Reading a Protein Interface One Mutant at a Time

One phenylalanine gives this site its character. It lies on a strand of the target, integration host factor subunit alpha, a bacterial DNA-bending protein, and five side chains of the starting binder crowd against it. Greasy helix surfaces lie to one side and positively charged residues to the other. Every structure and outcome below was predicted by computation; no binding was measured.

Target sequence: MSDKTLTRMDLSEAVFREVGLSRNESAQLVESVLQHVSDALASGETVKISSFGTFTVRDKSARIGRNPKTGDEVPISPRRVLTFRPSHLMKERVAAGGKN
Starting binder: SDLIDKLVSLLKSKLPPSALKKVARLIAYFAFKETINEFVEENAGGGGGDDDDDDDDDVITFDAANFEKQAEKLEILAEFFAELIVDKIEEDS

In silico complex, binder last:
């Protein structure tokens, strides 16, 4: 059990206990929300969320890197990277450590 | 905006009003964190190289190279994402 981190099973149980949906319905709700978020954020399309920020998937091309321990050149394969640009309001909150 | 509206609509359709905000907060928080963590894990291959080409101090890049720093930022963002969902629920009430 990952007792330091909330899991899908923990969340499904909370839905079951708080709402009274069946365990199946509770798990399905959790999965549906995950699927919606995944479809939006990981699809490769830019996602702008008002008052929060903008998610962009960027493609990183292949290049030659260097192993910092050995100094050896290592190929770096193409990959996708998720970036987030906070809105002005969110930028202030992140910089202040959530004080505002 | 489409994501927030879709999530609020889904949650309202499945949850009674008495549990809506509490449960929506938990689900939104979890789904945000889990989706980003899974994206980072799926795209972690070969990612430990030269990172100094990141261009803007205001942009957060989610990758495996800065796990602890990324996790802290992700926690803050997930909390505010969950607040946006709750706020939208209240706005629609």
């Amino acid at each position: 059990m990952s007792d330091k981190t909330l899991t899908r099973m923990d969340l499904s149980e909370a839905v079951f206990r708080e709402v009274g949906l069946s365990r199946n319905e509770s798990a399905q709700l959790v999965e549906s929300v995950l699927q919606h978020v995944s479809d939006a954020l990981a699809s490769g399309e830019t996602v702008k969320i008002s008052s929060f920020g903008t998610f962009t998937v960027r493609d990183k091309s292949a290049r030659i890197g260097r192993n910092p321990k050995t100094g050896d050149e290592v190929p770096i394969s193409p990959r996708r990277v998720l970036t987030f640009r906070p809105s002005h309001l969110m930028k202030e909150r992140v910089a202040a450590g959530g004080k505002n | 905006s489409d994501l927030i509206d879709k999530l609020v609509s889904l949650l309202k359709s499945k949850l009674p009003p008495s549990a809506l905000k509490k449960v929506a907060r938990l689900i939104a928080y979890f789904a945000f964190k889990e989706t980003i963590n899974e994206f980072v894990e799926e795209n972690a291959g070969g990612g430990g190289g030269d990172d100094d080409d990141d261009d803007d101090d205001d942009v957060i890049t989610f990758d495996a190279a800065n796990f602890e720093k990324q996790a802290e930022k992700l926690e803050i963002l997930a909390e505010f994402f969950a607040e946006l969902i709750v706020d939208k629920i209240e706005e629609d009430s």

That phenylalanine is the target's Phe52, met by the binder's Phe32, Leu77, Phe80, Phe81 and Leu84. The binder, a small protein of three helices, laid helices 1 and 2 along the target's leucines and valines. An acidic loop and a short strand followed, the strand pairing with the target's Leu82 and Phe84 through backbone hydrogen bonds. Each mutant below was built on the working design, the best so far, and compared with it.

The first mutant carried L15Y in a loop, F30Y in helix 2 and D56W in the acidic loop. The predicted verdict was an impaired binder. Tyr15 kept the target's Val19 and Leu29 and added Val15 and Leu21, while Tyr30 kept most of Phe30's neighbors and gained hydrogen bonds to Arg8. Trp56, however, had no steady contact where Asp56 had formed a salt bridge with the target's Arg85. Losing that charge pair may have contributed, though the three edits cannot be separated.

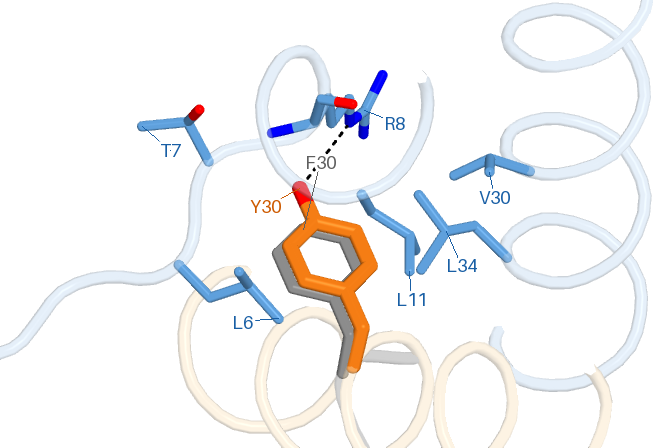
F30Y beside the target's Leu6, Arg8, Leu11 and Leu34; old side chain gray, new one orange, target residues blue. Each close-up shows one of several predicted models, with close polar atoms joined by dashes; the discussion ignores those that don't recur across predictions.

Next came L26F, A31G and T35A, all in helix 2. Predicted binding of the target deteriorated. Phe26 gained contact with the target's Leu11 and Ala14, which Leu26 had hardly reached. Ala31 had rested on Leu34, and Gly31 kept only a trace of that. Ala35 held Val37 but let go of Ser38. The smaller side chains at 31 and 35 perhaps left the helix less well packed, but the edits came together.

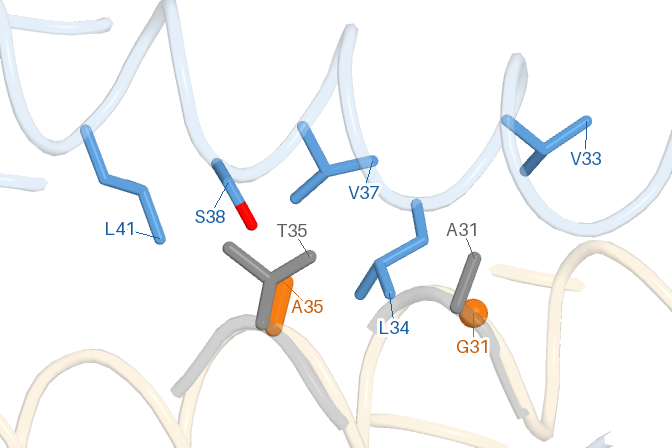
T35A and A31G beside the target's Val33, Leu34, Val37 and Ser38.

The third mutant paired L3F with L10Y, both in helix 1. The model's output was binding about the same as before. Phe3 kept the target's Val37 and Ala40 and reached Ile49 as well. Tyr10 gave up Leu29 but formed a hydrogen bond to Ser32 and touched His36. Nearby, the binder's Lys6 and Leu7 lost their hold on His36, so gains and losses may have offset each other.

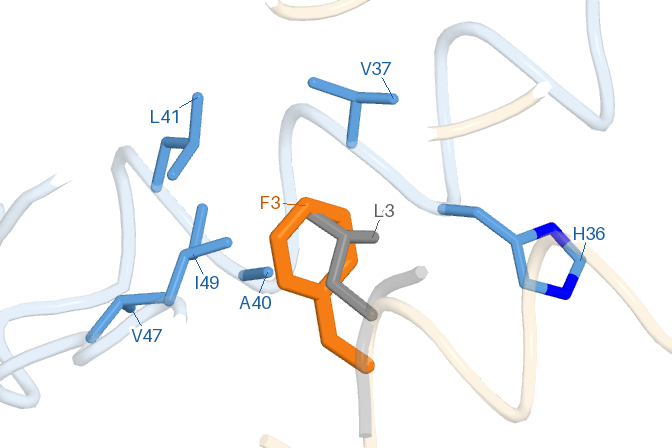
L3F beside the target's Val37, Ala40 and Ile49.

L10V in helix 1 was then combined with E34N in helix 2 and E83R in helix 3. The interface was predicted to become neither stronger nor weaker. Val10, shorter than leucine, made only glancing contact with the target's Leu29, Ser32 and Val33. Asn34 still lay on Leu34, and residue 83 had no steady partner before or after. The binder's Leu11 picked up Val33, which may have made up for the shorter side chain.

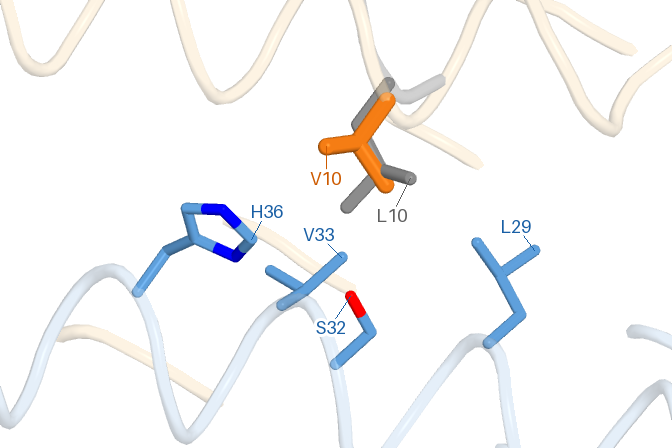
L10V beside the target's Leu29, Ser32, Val33 and His36.

Another mutant joined S1A at the start of the chain, L10M in helix 1 and V59Y in the loop before the strand. These edits were predicted to make the binder bind the target worse. Ala1 kept its backbone hydrogen bond with the target's Lys48. Met10 swapped Leu29 for His36, and Tyr59 kept Thr83 and Arg85 while adding a hydrogen bond to Arg58. The contacts do not explain the decline.

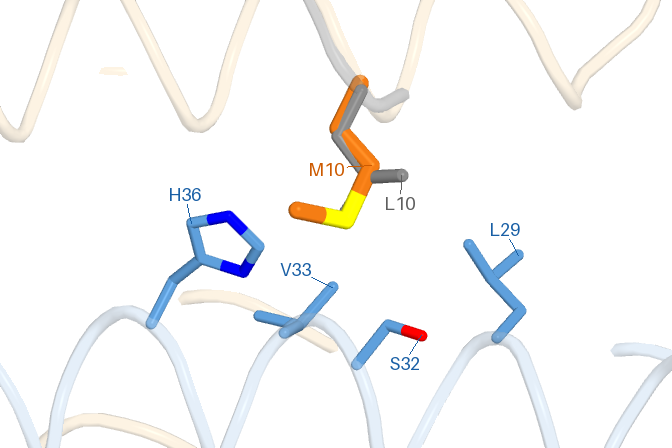
L10M beside the target's Leu29, Ser32, Val33 and His36.

L7Q and L11I in helix 1 were tried with D50L in the loop after helix 2. The predicted verdict was a severely impaired binder. Gln7 formed a hydrogen bond to the target's His36 but lost Val33, and Ile11 did little more than Leu11 had. At position 50, a hydrogen bond from the binder's backbone to Arg63 disappeared. A polar side chain at 7 probably suited the greasy helix surface poorly, although the loop change may share the blame.

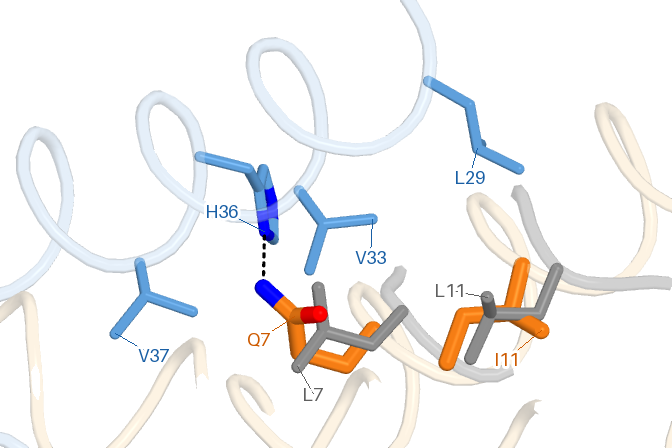
L7Q and L11I beside the target's Leu29, Val33, His36 and Val37.

The next pair was T35G in helix 2 and L77M in helix 3. Predicted binding of the target improved, and both edits were carried forward. Gly35 kept only faint contact with the target's Val37 and Ser38, where Thr35 had sat firmly. Met77 traded Phe52 for Phe55 while keeping Phe84 and Met90. Methionine's flexible side chain may have suited this aromatic pocket, but the two edits were never tested apart.

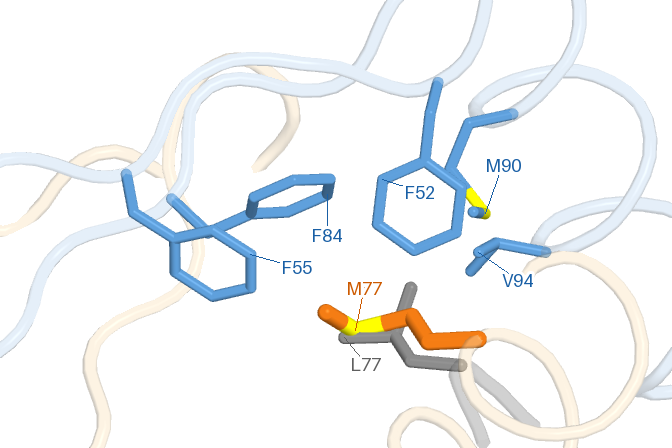
L77M beside the target's Phe52, Phe55, Phe84 and Met90.

On this new working design, D50W and D58Y changed two loop positions. The model's output was essentially unaltered binding. Trp50 gained Asn67, Pro68 and Val74 of the target, where Asp50 had lacked a steady contact. Tyr58 still lay against Lys91 but could no longer form a salt bridge with it. The new aromatic contact may have balanced the lost charge pair.

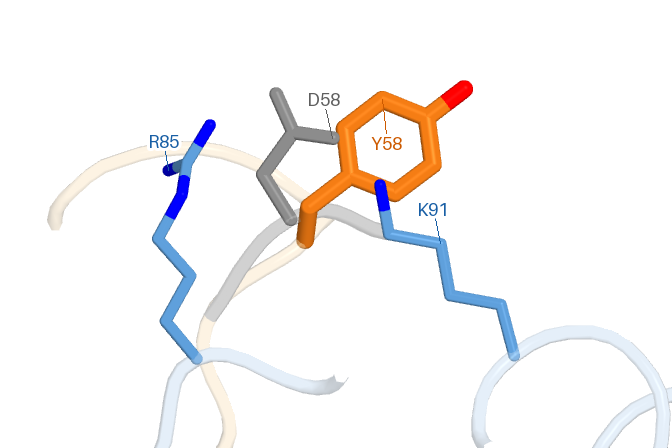
D58Y beside the target's Arg85 and Lys91.

F30I and E38F in helix 2 were combined with I76L in helix 3. The interface was predicted to become much weaker. Ile30 kept the target's Leu11 but lost Thr7, Arg8 and Val30. Phe38 gave up both a salt bridge with Arg8 and a hydrogen bond to Ser38, while Leu76 lost Arg93 and held Val94 and Gly97 only loosely. Less bulk at 30 and a missing charge at 38 are plausible causes, but they cannot be told apart.

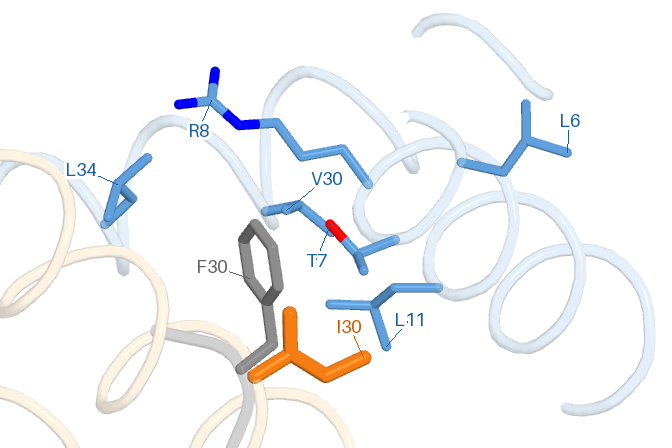
F30I beside the target's Thr7, Arg8, Leu11 and Val30.

The next mutant put threonine back in helix 2 with G35T and added I76E in helix 3. These edits were predicted to make the binder bind the target worse. Thr35 regained firm contact with the target's Val37 and Ser38. Glu76 lost its grip on Arg93, Val94 and Gly97, keeping only light touches on Val94 and Lys99. A charged side chain may fit poorly where isoleucine had met Val94, though G35T could also have mattered.

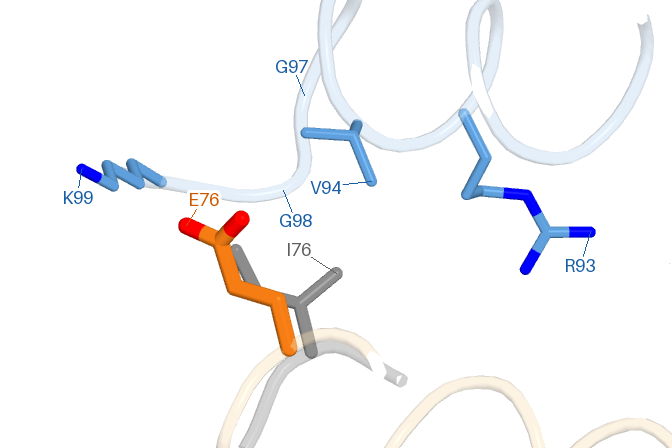
I76E beside the target's Arg93, Val94, Gly97 and Lys99.

L3K in helix 1, A44Q in a loop and I76R in helix 3 followed. The predicted verdict was a badly impaired binder. Lys3 formed a salt bridge with the target's Glu45 and still touched Ala40. Gln44, like Ala44, had no steady contact. Arg76 kept Val94 but lost Arg93 and Gly97. Placing a positive charge near Arg93 was probably unfavorable, though the other edits cloud the reading.

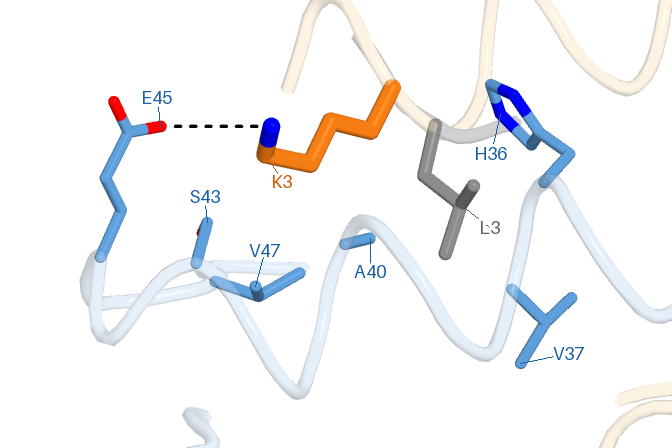
L3K beside the target's His36, Ala40, Glu45 and Val47.

K14R in helix 1, E34S in helix 2 and I60P in the strand were tested together. Predicted binding of the target deteriorated sharply. Arg14 still lay on the target's Leu29, and Pro60 kept its backbone pairing and contact with Phe84. Ser34 lost the salt bridge with Arg8 that Glu34 had formed in the working design. That missing charge pair may have hurt, but the contacts do not account for so large a drop.

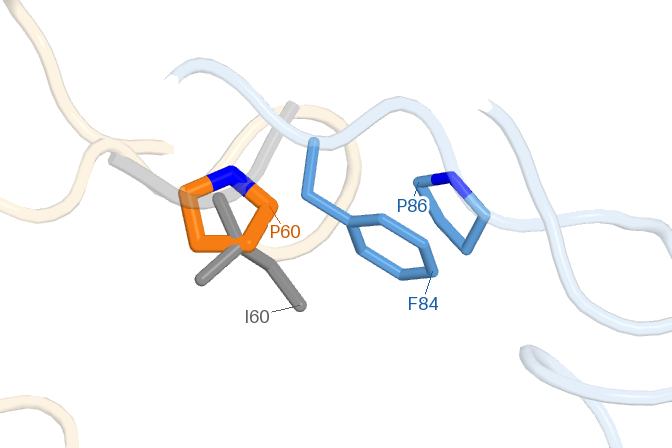
I60P beside the target's Phe84 and Pro86.

L10I in helix 1 joined F30M and E34R in helix 2. The model's output was impaired binding to the target. Ile10 kept only His36, losing Leu29, Ser32 and Val33. Met30 held Thr7 and Leu11 and gained Leu6, but lost Arg8 and Val30. Arg34 still rested on Leu34, yet its positive charge now sat close to the target's Arg8. Repulsion there is a likely contributor, not an isolated cause.

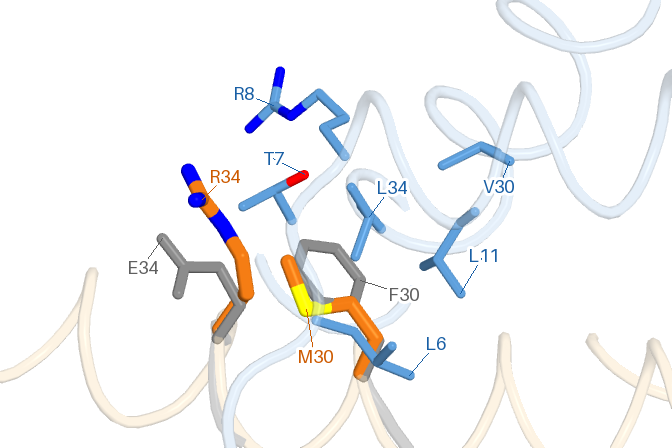
F30M and E34R beside the target's Leu6, Arg8, Leu11 and Leu34.

Two aromatic positions changed next, F39W in helix 2 and F81T in helix 3. The interface was predicted to become far weaker. Phe39 had touched the target's Leu41, Val57, Arg80, Val81 and Leu82, and Phe81 had met Ile49 and Phe52. The model gave no placement of the mutant reliable enough to read new contacts from. Trp39 may have been too large and Thr81 too small, but the edits were not separated.

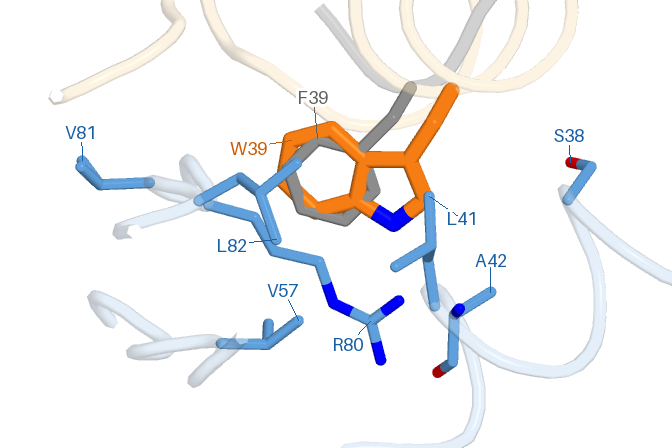
F39W beside the target's Leu41, Val57, Arg80 and Leu82.

I27Q and E38D in helix 2 were combined with F80L in helix 3. These edits were predicted to make the binder bind the target far worse. Ile27 had rested on the target's Leu29 and Val33, Glu38 had paired with Arg8 and Ser38, and Phe80 had covered Phe52, Leu89, Met90 and Arg93. Again the mutant could not be placed with confidence. A polar side chain at 27 seems ill suited to greasy neighbors, though any of the three could have contributed.

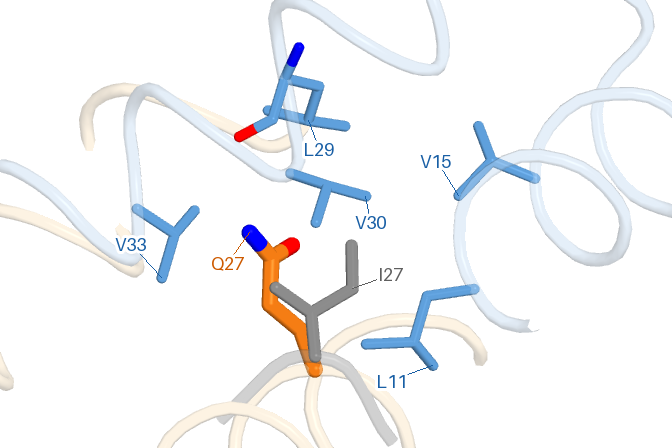
I27Q, laid onto the earlier design's placement, beside the target's Leu11, Leu29, Val30 and Val33.

F39L in helix 2, V59L in the loop and F80S in helix 3 came next. The predicted verdict was an impaired binder. Leu39 kept the target's Leu82 and gained Ala42, but lost Leu41, Val57, Arg80 and Val81. Leu59 kept Thr83 and added Arg85. Ser80 held Phe52, Met90 and Arg93, with a hydrogen bond to Arg93, but lost Leu89. Reduced greasy bulk at 39 and 80 probably mattered, in unknown shares.

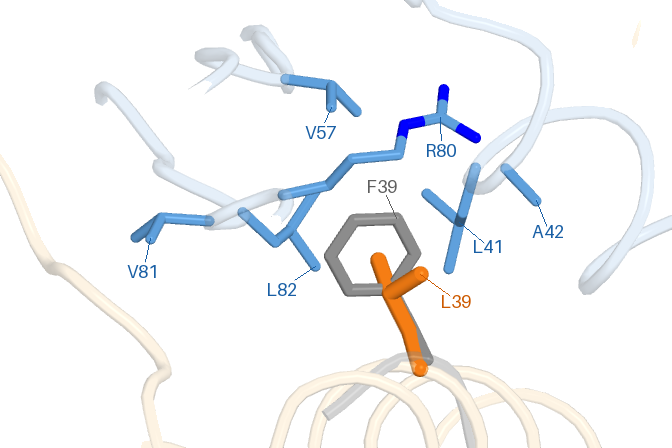
F39L beside the target's Leu41, Val57, Arg80, Val81 and Leu82.

The last mutant carried L26R in helix 2, D50E in the loop and D92L near the end of helix 3. Predicted binding of the target improved, and all three edits joined the working design. Leu26 had only brushed the target's Met1, Leu6 and Leu11, whereas Arg26 formed a salt bridge with Glu18. Glu50 gained Pro68, and residue 92 had no steady contact before or after. The new pairing of opposite charges is a reasonable explanation, but not a proven one.

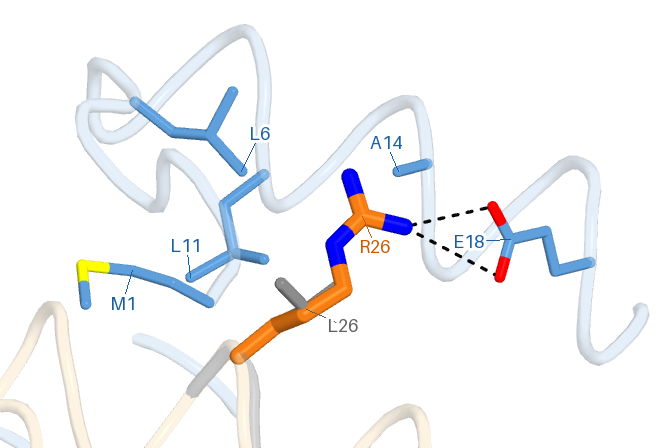
L26R beside the target's Leu6, Leu11, Ala14 and Glu18.

This mutant was the overall best, predicted to bind better than the starting binder. It carries T35G, L77M, L26R, D50E and D92L.

Final design: SDLIDKLVSLLKSKLPPSALKKVARRIAYFAFKEGINEFVEENAGGGGGEDDDDDDDDVITFDAANFEKQAEKLEIMAEFFAELIVDKIEELS

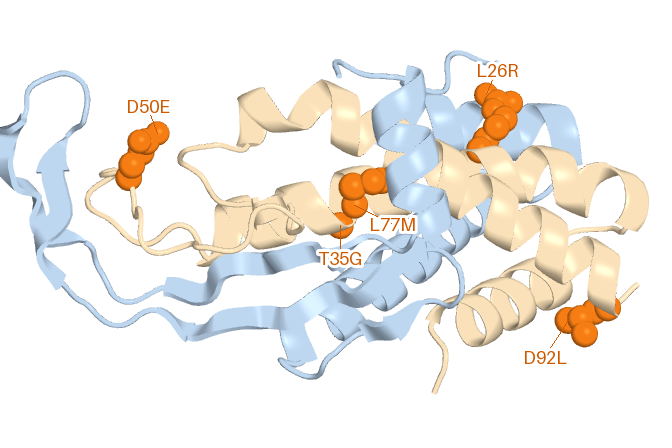
The whole final complex, target pale blue and binder pale orange, with side chains that differ from the start as orange spheres.

For this target, the predictions favor a greasy core with charges placed around it. Phe30, Phe39, Phe80 and Phe81 of the binder carry much of that core, and every replacement tried there came in a mutant that scored worse. Ile27 and Leu7 also appear to need greasy side chains, since glutamine at either accompanied a large loss. Ile76 is best left alone: leucine, glutamate and arginine all coincided with declines. Leu10 looks more forgiving, with tyrosine and valine in neutral mutants, but methionine and isoleucine in worse ones.

Charge should match the target's surface. Acidic residues at 34 and 38 can face the target's Arg8, and arginine at 26 can face Glu18. Asp56 is worth keeping opposite Arg85, while Asp58 seems less critical, since tyrosine there came in a neutral mutant. Positive charge near Arg8 or Arg93 is best avoided. Glycine at 35 and methionine at 77 are favored as a pair, their separate shares unknown. Because nearly every edit arrived in company, these are leanings to test one at a time, not settled rules.